The target is the bacterial protein LicC.

Target sequence: MNAIILAAGLGTRLRPLTNERPKCMVEVCGIPMVERQILFLHEVGITDITLVSGYKAESLDYLKAKYAVDIVPNPKYDTVNNIYSMYVVKERFGDSYVLEGDVYMQKNCLRKEVGSSTYFSVWKKEYKREWGLVTDENGVLDHVHIGDGQGYIMSGISYWTKSNAAKIVNRIDRLIENESYKDLFWDNAVIDSIPVLDSIKVDGVDGIYEIDTVEELRELEGELY

Starting minibinder sequence: VEELEKYRRYVLERFPGYRDSEEFREAFDEIESVDLDEISEEDFMDMFDELIALYRSDRRRDR

A model of the two together, with the target as the first chain:
């Protein structure tokens, strides 16, 4: 079991904090979000970690020495959405956690034995402009709703079996052949593949936060942790 | 064939009544009606790719 951390993002709404660092290097309570993710992966015994870098990638170099992570650049980080980040590491994708490096994990929801492909997901009483995970009565993903609603949302943490990852990679390859892939996320390949994937569990968790603005960061830090 | 039927069912369940453009409607109708015993996997997946691309394009215009 390995982990892939998608860490190429610019974080423009977090300026000036992101003037000299990528979004994943923005600190929450004194620790970069991506470094906290690496510590949580180590806590559950996952040491095979790949970071996909882009904006201000040199700021991540210390993580190689400190944690023995592998860093793979996405040369298209500034013109293509994150489908290309997964594309450049597709051969490493299988029996893998996939983490978005721009989410703050308040507590560790990771586990070494997952069993099936799983989205680790926060419940929202009301969400807007999100990717909603609609489940059947057994908590298995039925479809994704993009828009406004209530329920579980894609929260940037997931695990994928070798079988499902291989099918998702096949879809990524087909989408990359399409000249309009610049606006695609790797999650689009997941959605397109749902009919042929093994069942995907949606596991409800707390304590995952997407921080998009300095105000949101200060509000989160202002709460007792 | 069984996998292609899963893709077709997914399309029919996810896009019922969605007819934002003539091109999308034509792509949807083609997937609905195609003979899965006669079509190659590659040709079906080309049809699926086109439908999905059209769907994504139509939604971008609504944003």
């Amino acid at each position: 079991m390995n982990a892939i951390i998608l860490a190429a993002g610019l974080g423009t709404r977090l300026r000036p904090l992101t003037n000299e660092r990528p979004k994943c290097m923005v600190e929450v309570c004194g620790i970069p979000m991506v470094e906290r993710q690496i510590l949580f992966l180590h806590e559950v015994g996952i040491t095979d970690i790949t970071l996909v870098s882009g904006y201000k990638a040199e700021s991540l170099d210390y993580l190689k020495a400190k944690y023995a992570v592998d860093i793979v650049p996405n040369p298209k980080y500034d013109t293509v959405n994150n489908i290309y980040s997964m594309y450049v590491v597709k051969e490493r994708f299988g029996d893998s956690y996939v983490l978005e490096g721009d989410v703050y994990m308040q507590k560790n929801c990771l586990r070494k034995e997952v069993g099936s492909s799983t989205y680790f997901s926060v419940w929202k009483k009301e969400y807007k402009r999100e990717w909603g995970l609609v489940t059947d009565e057994n908590g298995v993903l039925d479809h994704v709703h993009i828009g406004d609603g209530q329920g579980y949302i894609m929260s940037g943490i997931s695990y994928w079996t070798k079988s499902n990852a291989a099918k998702i990679v096949n879809r990524i390859d087909r989408l990359i052949e399409n000249e309009s892939y610049k606006d695609l996320f790797w999650d689009n390949a997941v959605i397109d593949s749902i009919p042929v994937l093994d069942s995907i569990k949606v596991d409800g968790v707390d304590g995952i936060y997407e921080i998009d603005t300095v105000e949101e960061l200060r509000e989160l830090e202002g709460e007792l942790y | 064939v069984e996998e292609l039927e899963k893709y077709r069912r997914y399309v029919l369940e996810r896009f019922p009544g969605y007819r934002d453009s003539e091109e999308f409607r034509e792509a949807f109708d083609e997937i609905e009606s195609v003979d899965l015993d006669e079509i190659s996997e590659e040709d079906f997946m080309d049809m699926f790719d086109e439908l999905i691309a059209l769907y994504r394009s139509d939604r971008r215009r609504d944003r």

Every structure and effect described here is a computed prediction, and none rests on a binding measurement.

## Mutant 1: Y7F and D49E

Binder Y7, in helix 1, lies against target P195 and V196, while binder D49, in helix 3, forms salt bridges with target R171 and R174. With Y7F and D49E, the mutant scores far below its parent, the starting design. The model finds no reliable placement for it, so contacts cannot explain the result. Both mutations are conservative, which suggests that the tyrosine hydroxyl, the length of the aspartate, or both are important.

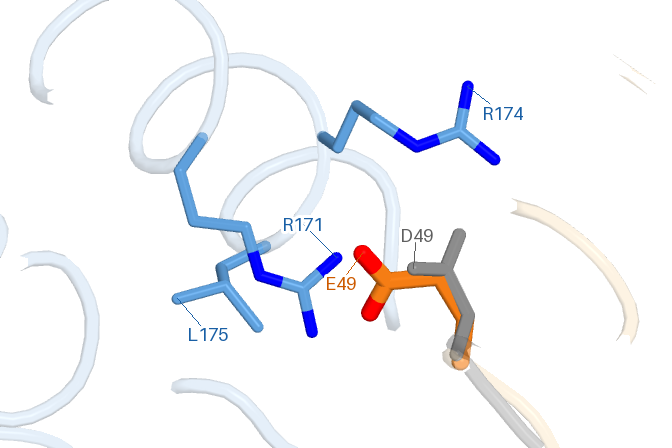
D49E laid onto the parent's pose, with the old side chain in gray, the new one in orange, and target R171, R174 and L175 in blue. Dashes in these pictures mark polar contacts in a single prediction; the text follows the consensus of the predictions, so the two can differ.

## Mutant 2: Y7I and R56N

Y7I is paired with R56N in helix 3, where the arginine touches target L184 and N188, hydrogen-bonds to the N188 backbone and forms a salt bridge with D192, close to the like charge of R171. The calculation disfavors this mutant. I7 reaches only target V196 and N56 only L184. Binder K6 also leaves target P195, although I52 settles against target D192. The smaller side chains probably cover too little of the surface.

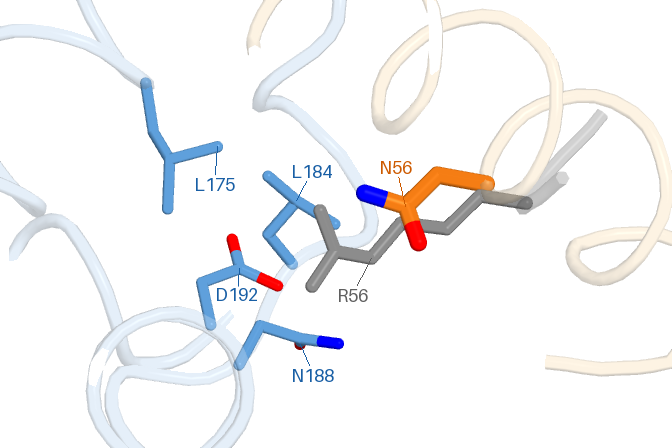
R56N with target L175, L184, N188 and D192.

## Mutant 3: M45Q and R60K

In helix 3, M45Q replaces a methionine that grazes target R174, and R60K an arginine that forms a salt bridge with target D183. The mutant ranks worse than the parent. Yet K60 keeps the salt bridge and rests against D183, and Q45 still grazes R174, so the contacts offer no clear explanation.

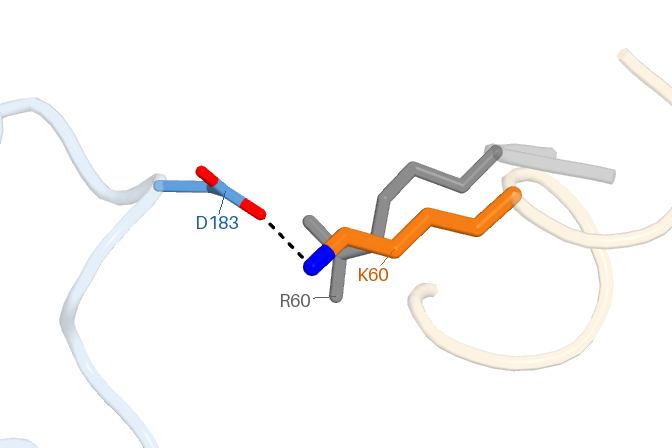
R60K beside target D183.

## Mutant 4: R14H and I52M

Binder R14, in helix 1, sits against target H143, and I52, in helix 3, only brushes target R171 and D192. Together, R14H and I52M are predicted to strengthen binding, and this mutant becomes the parent. The binder shifts: H14 stays on H143, M52 presses against D192, and binder D49 adds close packing with target R174. The longer, more flexible methionine may fill a gap that isoleucine leaves, and removing R14 may help on a surface bearing arginines, but neither mutation is tested alone.

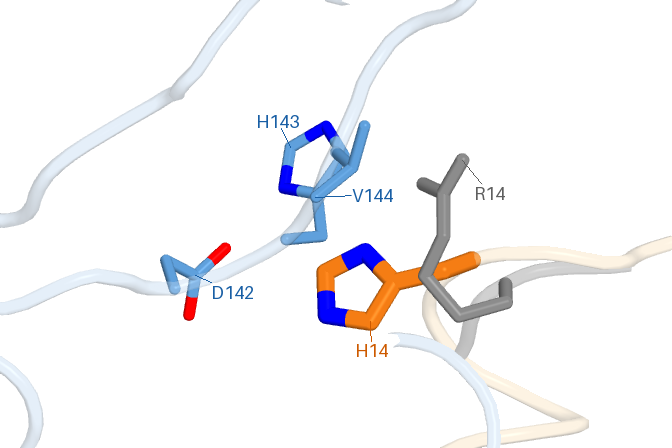
R14H with target D142, H143 and V144.

## Mutant 5: Y10R and D49L

Y10R replaces a helix 1 tyrosine that hydrogen-bonds to the backbone of target I191 and lies against I194 and P195. D49L replaces the aspartate paired with target R171 and R174. By the model, this mutant is far less likely to bind than the parent, and no dependable complex emerges. A plausible reading is that leucine cannot balance the target's arginines, while arginine at position 10 is a poor match for a nonpolar patch.

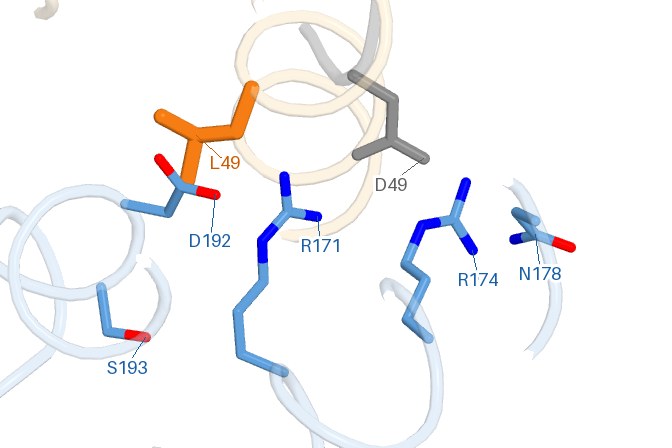
D49L laid onto the parent's pose, with target R171, R174, N178 and D192.

## Mutant 6: E3D and R8K

E3D and R8K both preserve charge in helix 1, where E3 touches target V196 and R8 has no lasting contact with LicC. The mutant scores about level with the parent, which is retained. D3 still meets V196 and K8 stays out of the interface, so these positions appear to tolerate modest changes.

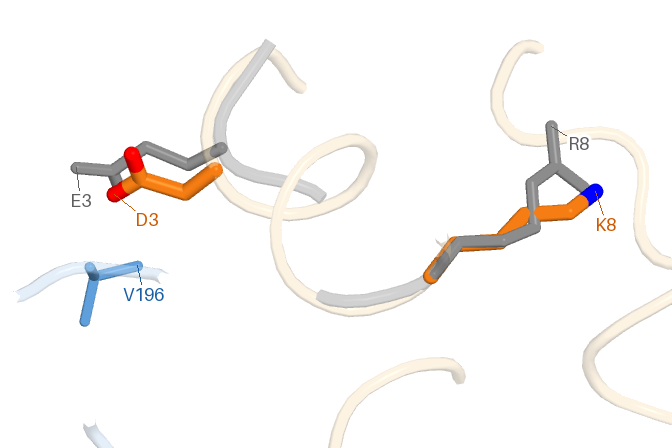
E3D and R8K with target V196.

## Mutant 7: K6M and R56F

Binder K6, in helix 1, rests on target P195. Binder R56 touches target L184 and N188 and pairs with D192, near R171. The calculation has no real preference between the K6M and R56F mutant and the parent, which stays. M6 now only skims P195, whereas F56 lies against target I146, N188 and I191, and binder Y55 also reaches I146. New nonpolar contact may offset the lost salt bridge and the looser fit at P195.

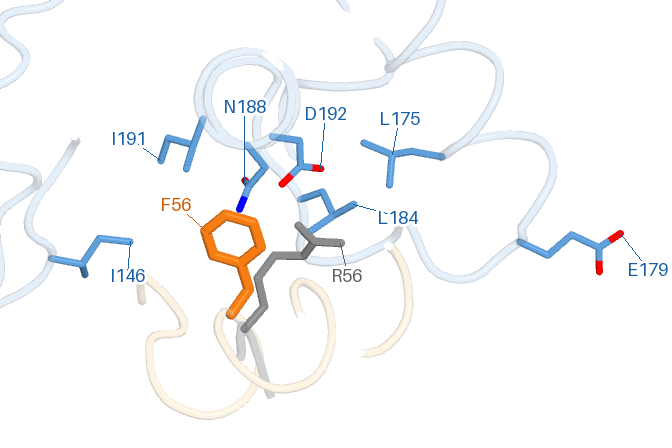
R56F among target I146, L184, N188, I191 and D192.

## Mutant 8: K6W and D49Y

K6W and D49Y put aromatic rings in place of the lysine on target P195 and the aspartate that engages target R171 and R174. The pair is predicted to weaken binding greatly, and the model cannot settle on a bound arrangement. Bulk at either site could be responsible. Still, glutamate, leucine and tyrosine at position 49 all accompany the same collapse, which points to a need for a short acidic side chain there.

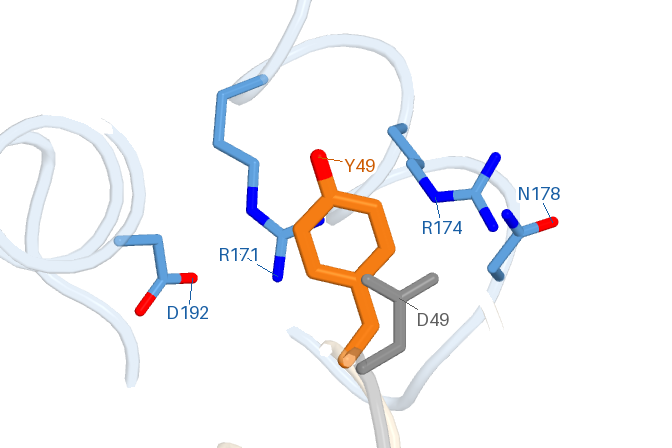
D49Y laid onto the parent's pose, with target R171, R174, N178 and D192.

## Mutant 9: R56Y and R59V

R56Y replaces the arginine that pairs with target D192 near R171, and R59V replaces one that leans on target I146, a turn further along helix 3. This mutant scores above the parent and takes its place. In a shifted pose, Y56 contacts target I146, N188, I191 and D192, and hydrogen-bonds to D192 and the N188 backbone. V59 keeps the contact with I146.

Tyrosine seems to combine the packing of phenylalanine with a polar link to D192, without putting positive charge near R171. R59V may contribute as well.

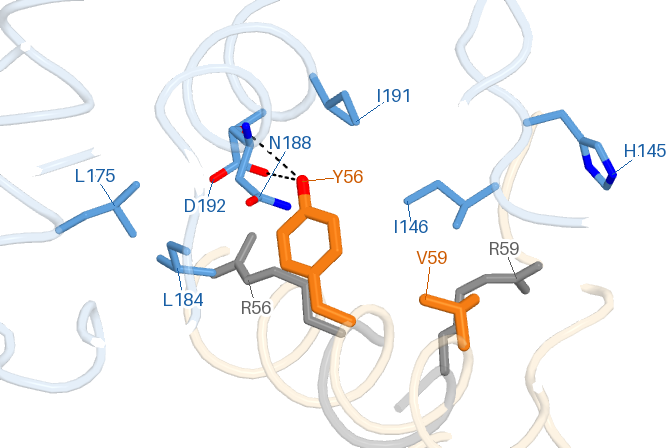
R56Y and R59V with target I146, N188, I191 and D192.

## Mutant 10: Y10H and E41F

Y10H changes the tyrosine that hydrogen-bonds to the target I191 backbone and covers I194 and P195. E41F changes a helix 3 residue with no persistent target contact. The combination is disfavored relative to the new parent. H10 still touches I194 and P195 but lacks the hydrogen bond, and F41 finds no partner. Histidine is probably too short to reach the backbone, though a cost from F41 cannot be excluded.

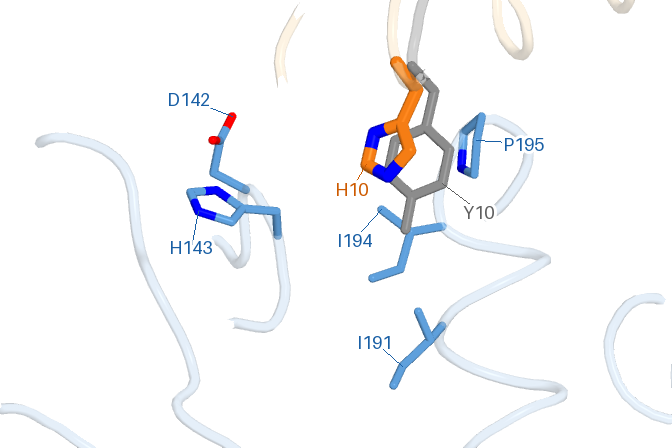
Y10H with target I191, I194 and P195.

## Mutant 11: F48Y and R63Q

Binder F48, in helix 3, lies against target R171 and D192, and R63, in the terminal loop, just reaches target R129. F48Y and R63Q leave the ranking essentially unchanged and are not carried forward. Y48 keeps the ring's contacts and adds a hydrogen bond to the D192 backbone, while Q63 makes no lasting contact. The new bond may only repay the cost of taking a hydroxyl out of water.

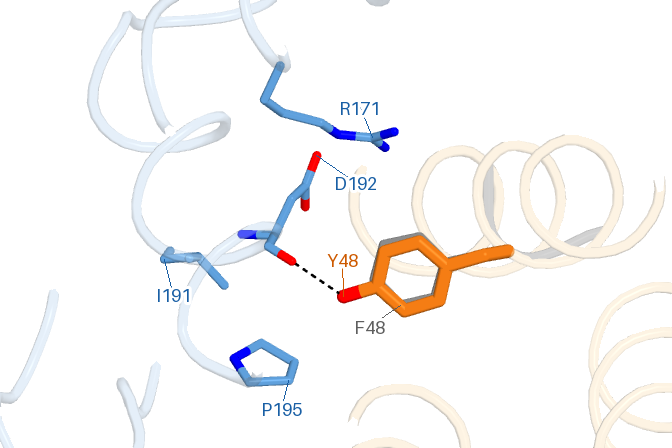
F48Y with target R171, I191, D192 and P195.

## Mutant 12: M45F and R63E

M45F alters a residue in marginal contact with target R171 and R174, and R63E reverses a charge near target R129. By the model, this mutant is about as likely to bind as the parent, which is kept. F45 only brushes R174, E63 only brushes R129, and binder K6 loses contact with target P195. Both mutated side chains seem too peripheral to gain much.

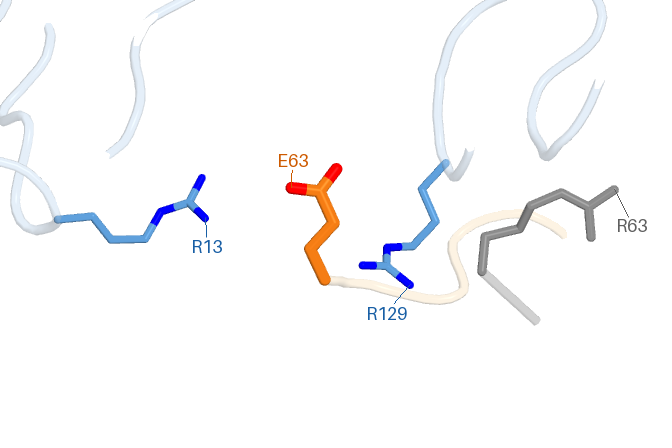
R63E, with the parent laid onto the new pose, near target R13 and R129.

## Mutant 13: M45Y and F48R

M45Y changes the same peripheral methionine, and F48R replaces the ring lying on target R171 and D192. The mutant ranks far worse than the parent and has no trustworthy predicted pose. Since mutant 12 tolerates a ring at position 45, F48R is the likelier cause: it removes aromatic packing and would bring positive charge next to R171.

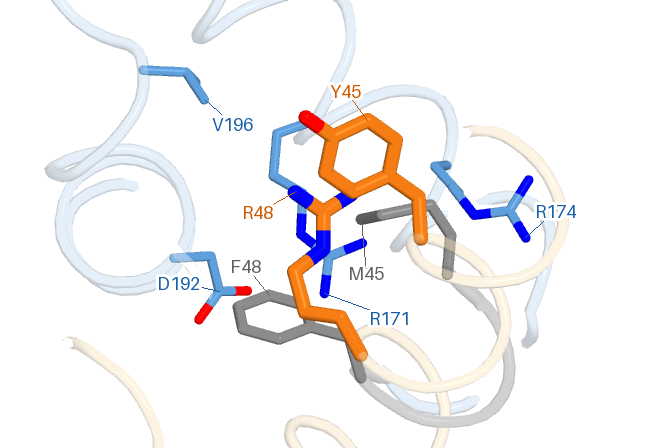
F48R and M45Y with target R171, R174, D192 and V196.

## Mutant 14: D46K and V59I

In helix 3, D46K reverses the charge of a salt bridge partner of target R174, and V59I enlarges the residue on target I146. Predicted binding is about the same, so the parent stands. K46 makes only glancing contact with R174, and I59 remains on I146. The salt bridge from position 46 looks dispensable, perhaps because binder E42 and D49 also pair with R174.

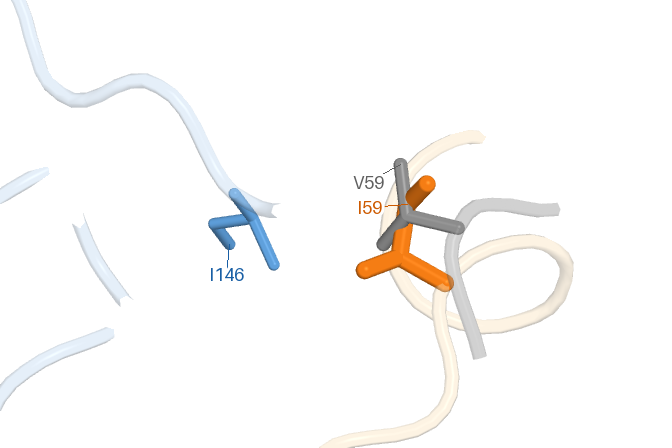
V59I beside target I146.

## Mutant 15: Y7Q and Y56R

Y7Q replaces the ring on target P195 and V196. Y56R restores the starting arginine where tyrosine touches target I146 and I191 and hydrogen-bonds to N188 and D192. The result scores below the parent.

Q7 keeps the same neighbors. R56 forms salt bridges with target E179 and D192 and touches L184 and N188, but gives up I146 and I191 and sits near R171 again. Elsewhere, binder H14 gains a hydrogen bond to target D142, and binder K6 leaves P195. The added polar contacts apparently do not make up for losing one or both rings.

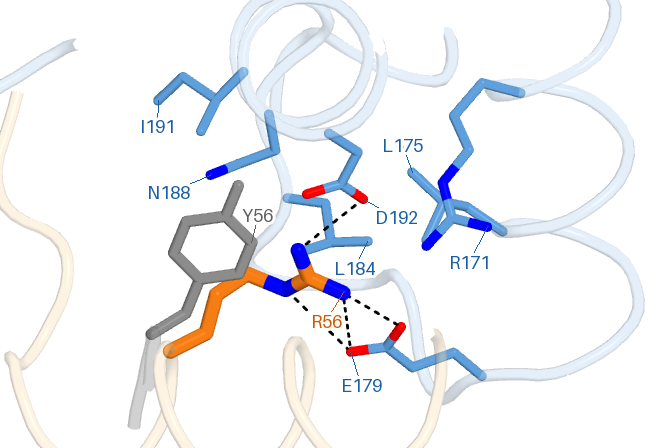
Y56R with target R171, E179, L184, N188 and D192.

## Mutant 16: F48L and Y55W

F48L shrinks the side chain on target R171 and D192, while Y55W enlarges a helix 3 residue that skims target V144 and I146. These mutations are predicted to weaken binding and are not kept. W55 makes fuller contact with I146, but L48 loses R171 and hardly reaches D192. The loss at position 48 probably outweighs any gain at 55.

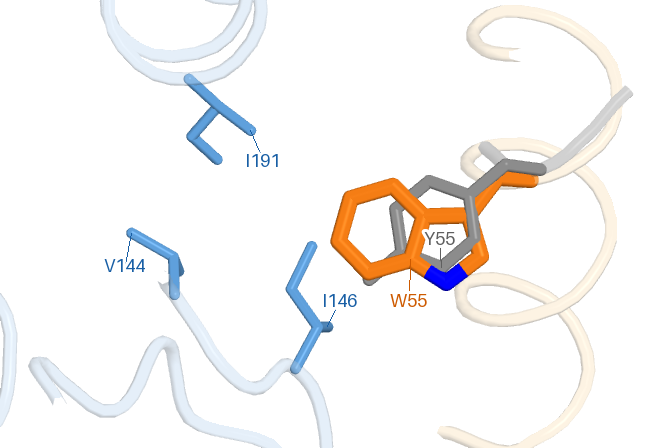
Y55W with target V144, I146 and I191.

## The final design and what LicC asks of a binder

The best design is mutant 9, which carries R14H, I52M, R56Y and R59V. It ranks far better than the starting design, and its interface is predicted with confidence.

Final sequence: VEELEKYRRYVLEHFPGYRDSEEFREAFDEIESVDLDEISEEDFMDMFDELMALYYSDVRRDR

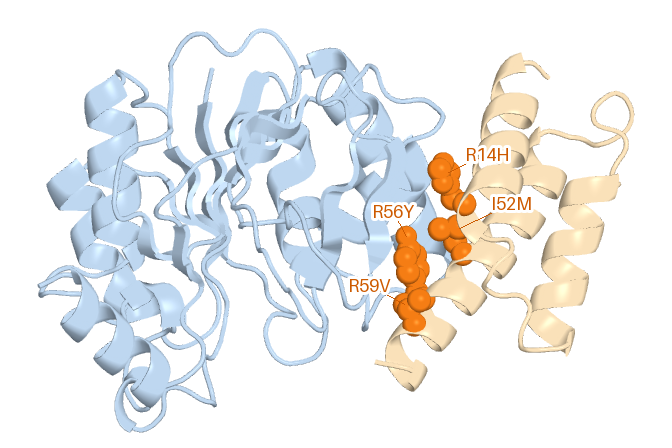
The final complex, with LicC in pale blue, the binder in pale orange, and the side chains that differ from the start as orange spheres.

Because every mutant carries a pair of mutations, preferences at single positions are inferences. On binder helix 3, the predictions favor aspartate at 49, which pairs with target R171 and R174 and, in the final design, hydrogen-bonds to N178. They favor phenylalanine or tyrosine at 48, against target R171 and D192, and tyrosine at 56, which joins packing on target I146 and I191 with hydrogen bonds to N188 and D192. Methionine at 52 and valine or isoleucine at 59 fit alongside these.

On binder helix 1, the predictions favor tyrosines at 7 and 10 over the nonpolar target stretch from I194 to V196, with Y10 reaching the I191 backbone. Histidine at 14 sits well against target H143. The mutations tried at binder positions 3, 8, 46 and 63 appear to make little difference.

By the same calculations, the changes to avoid are lengthening or neutralizing D49, putting arginine or leucine at 48, and replacing the tyrosines at 7, 10 and 56. An extra salt bridge or hydrogen bond does not by itself make a better design, and positive charge is best kept away from target R171.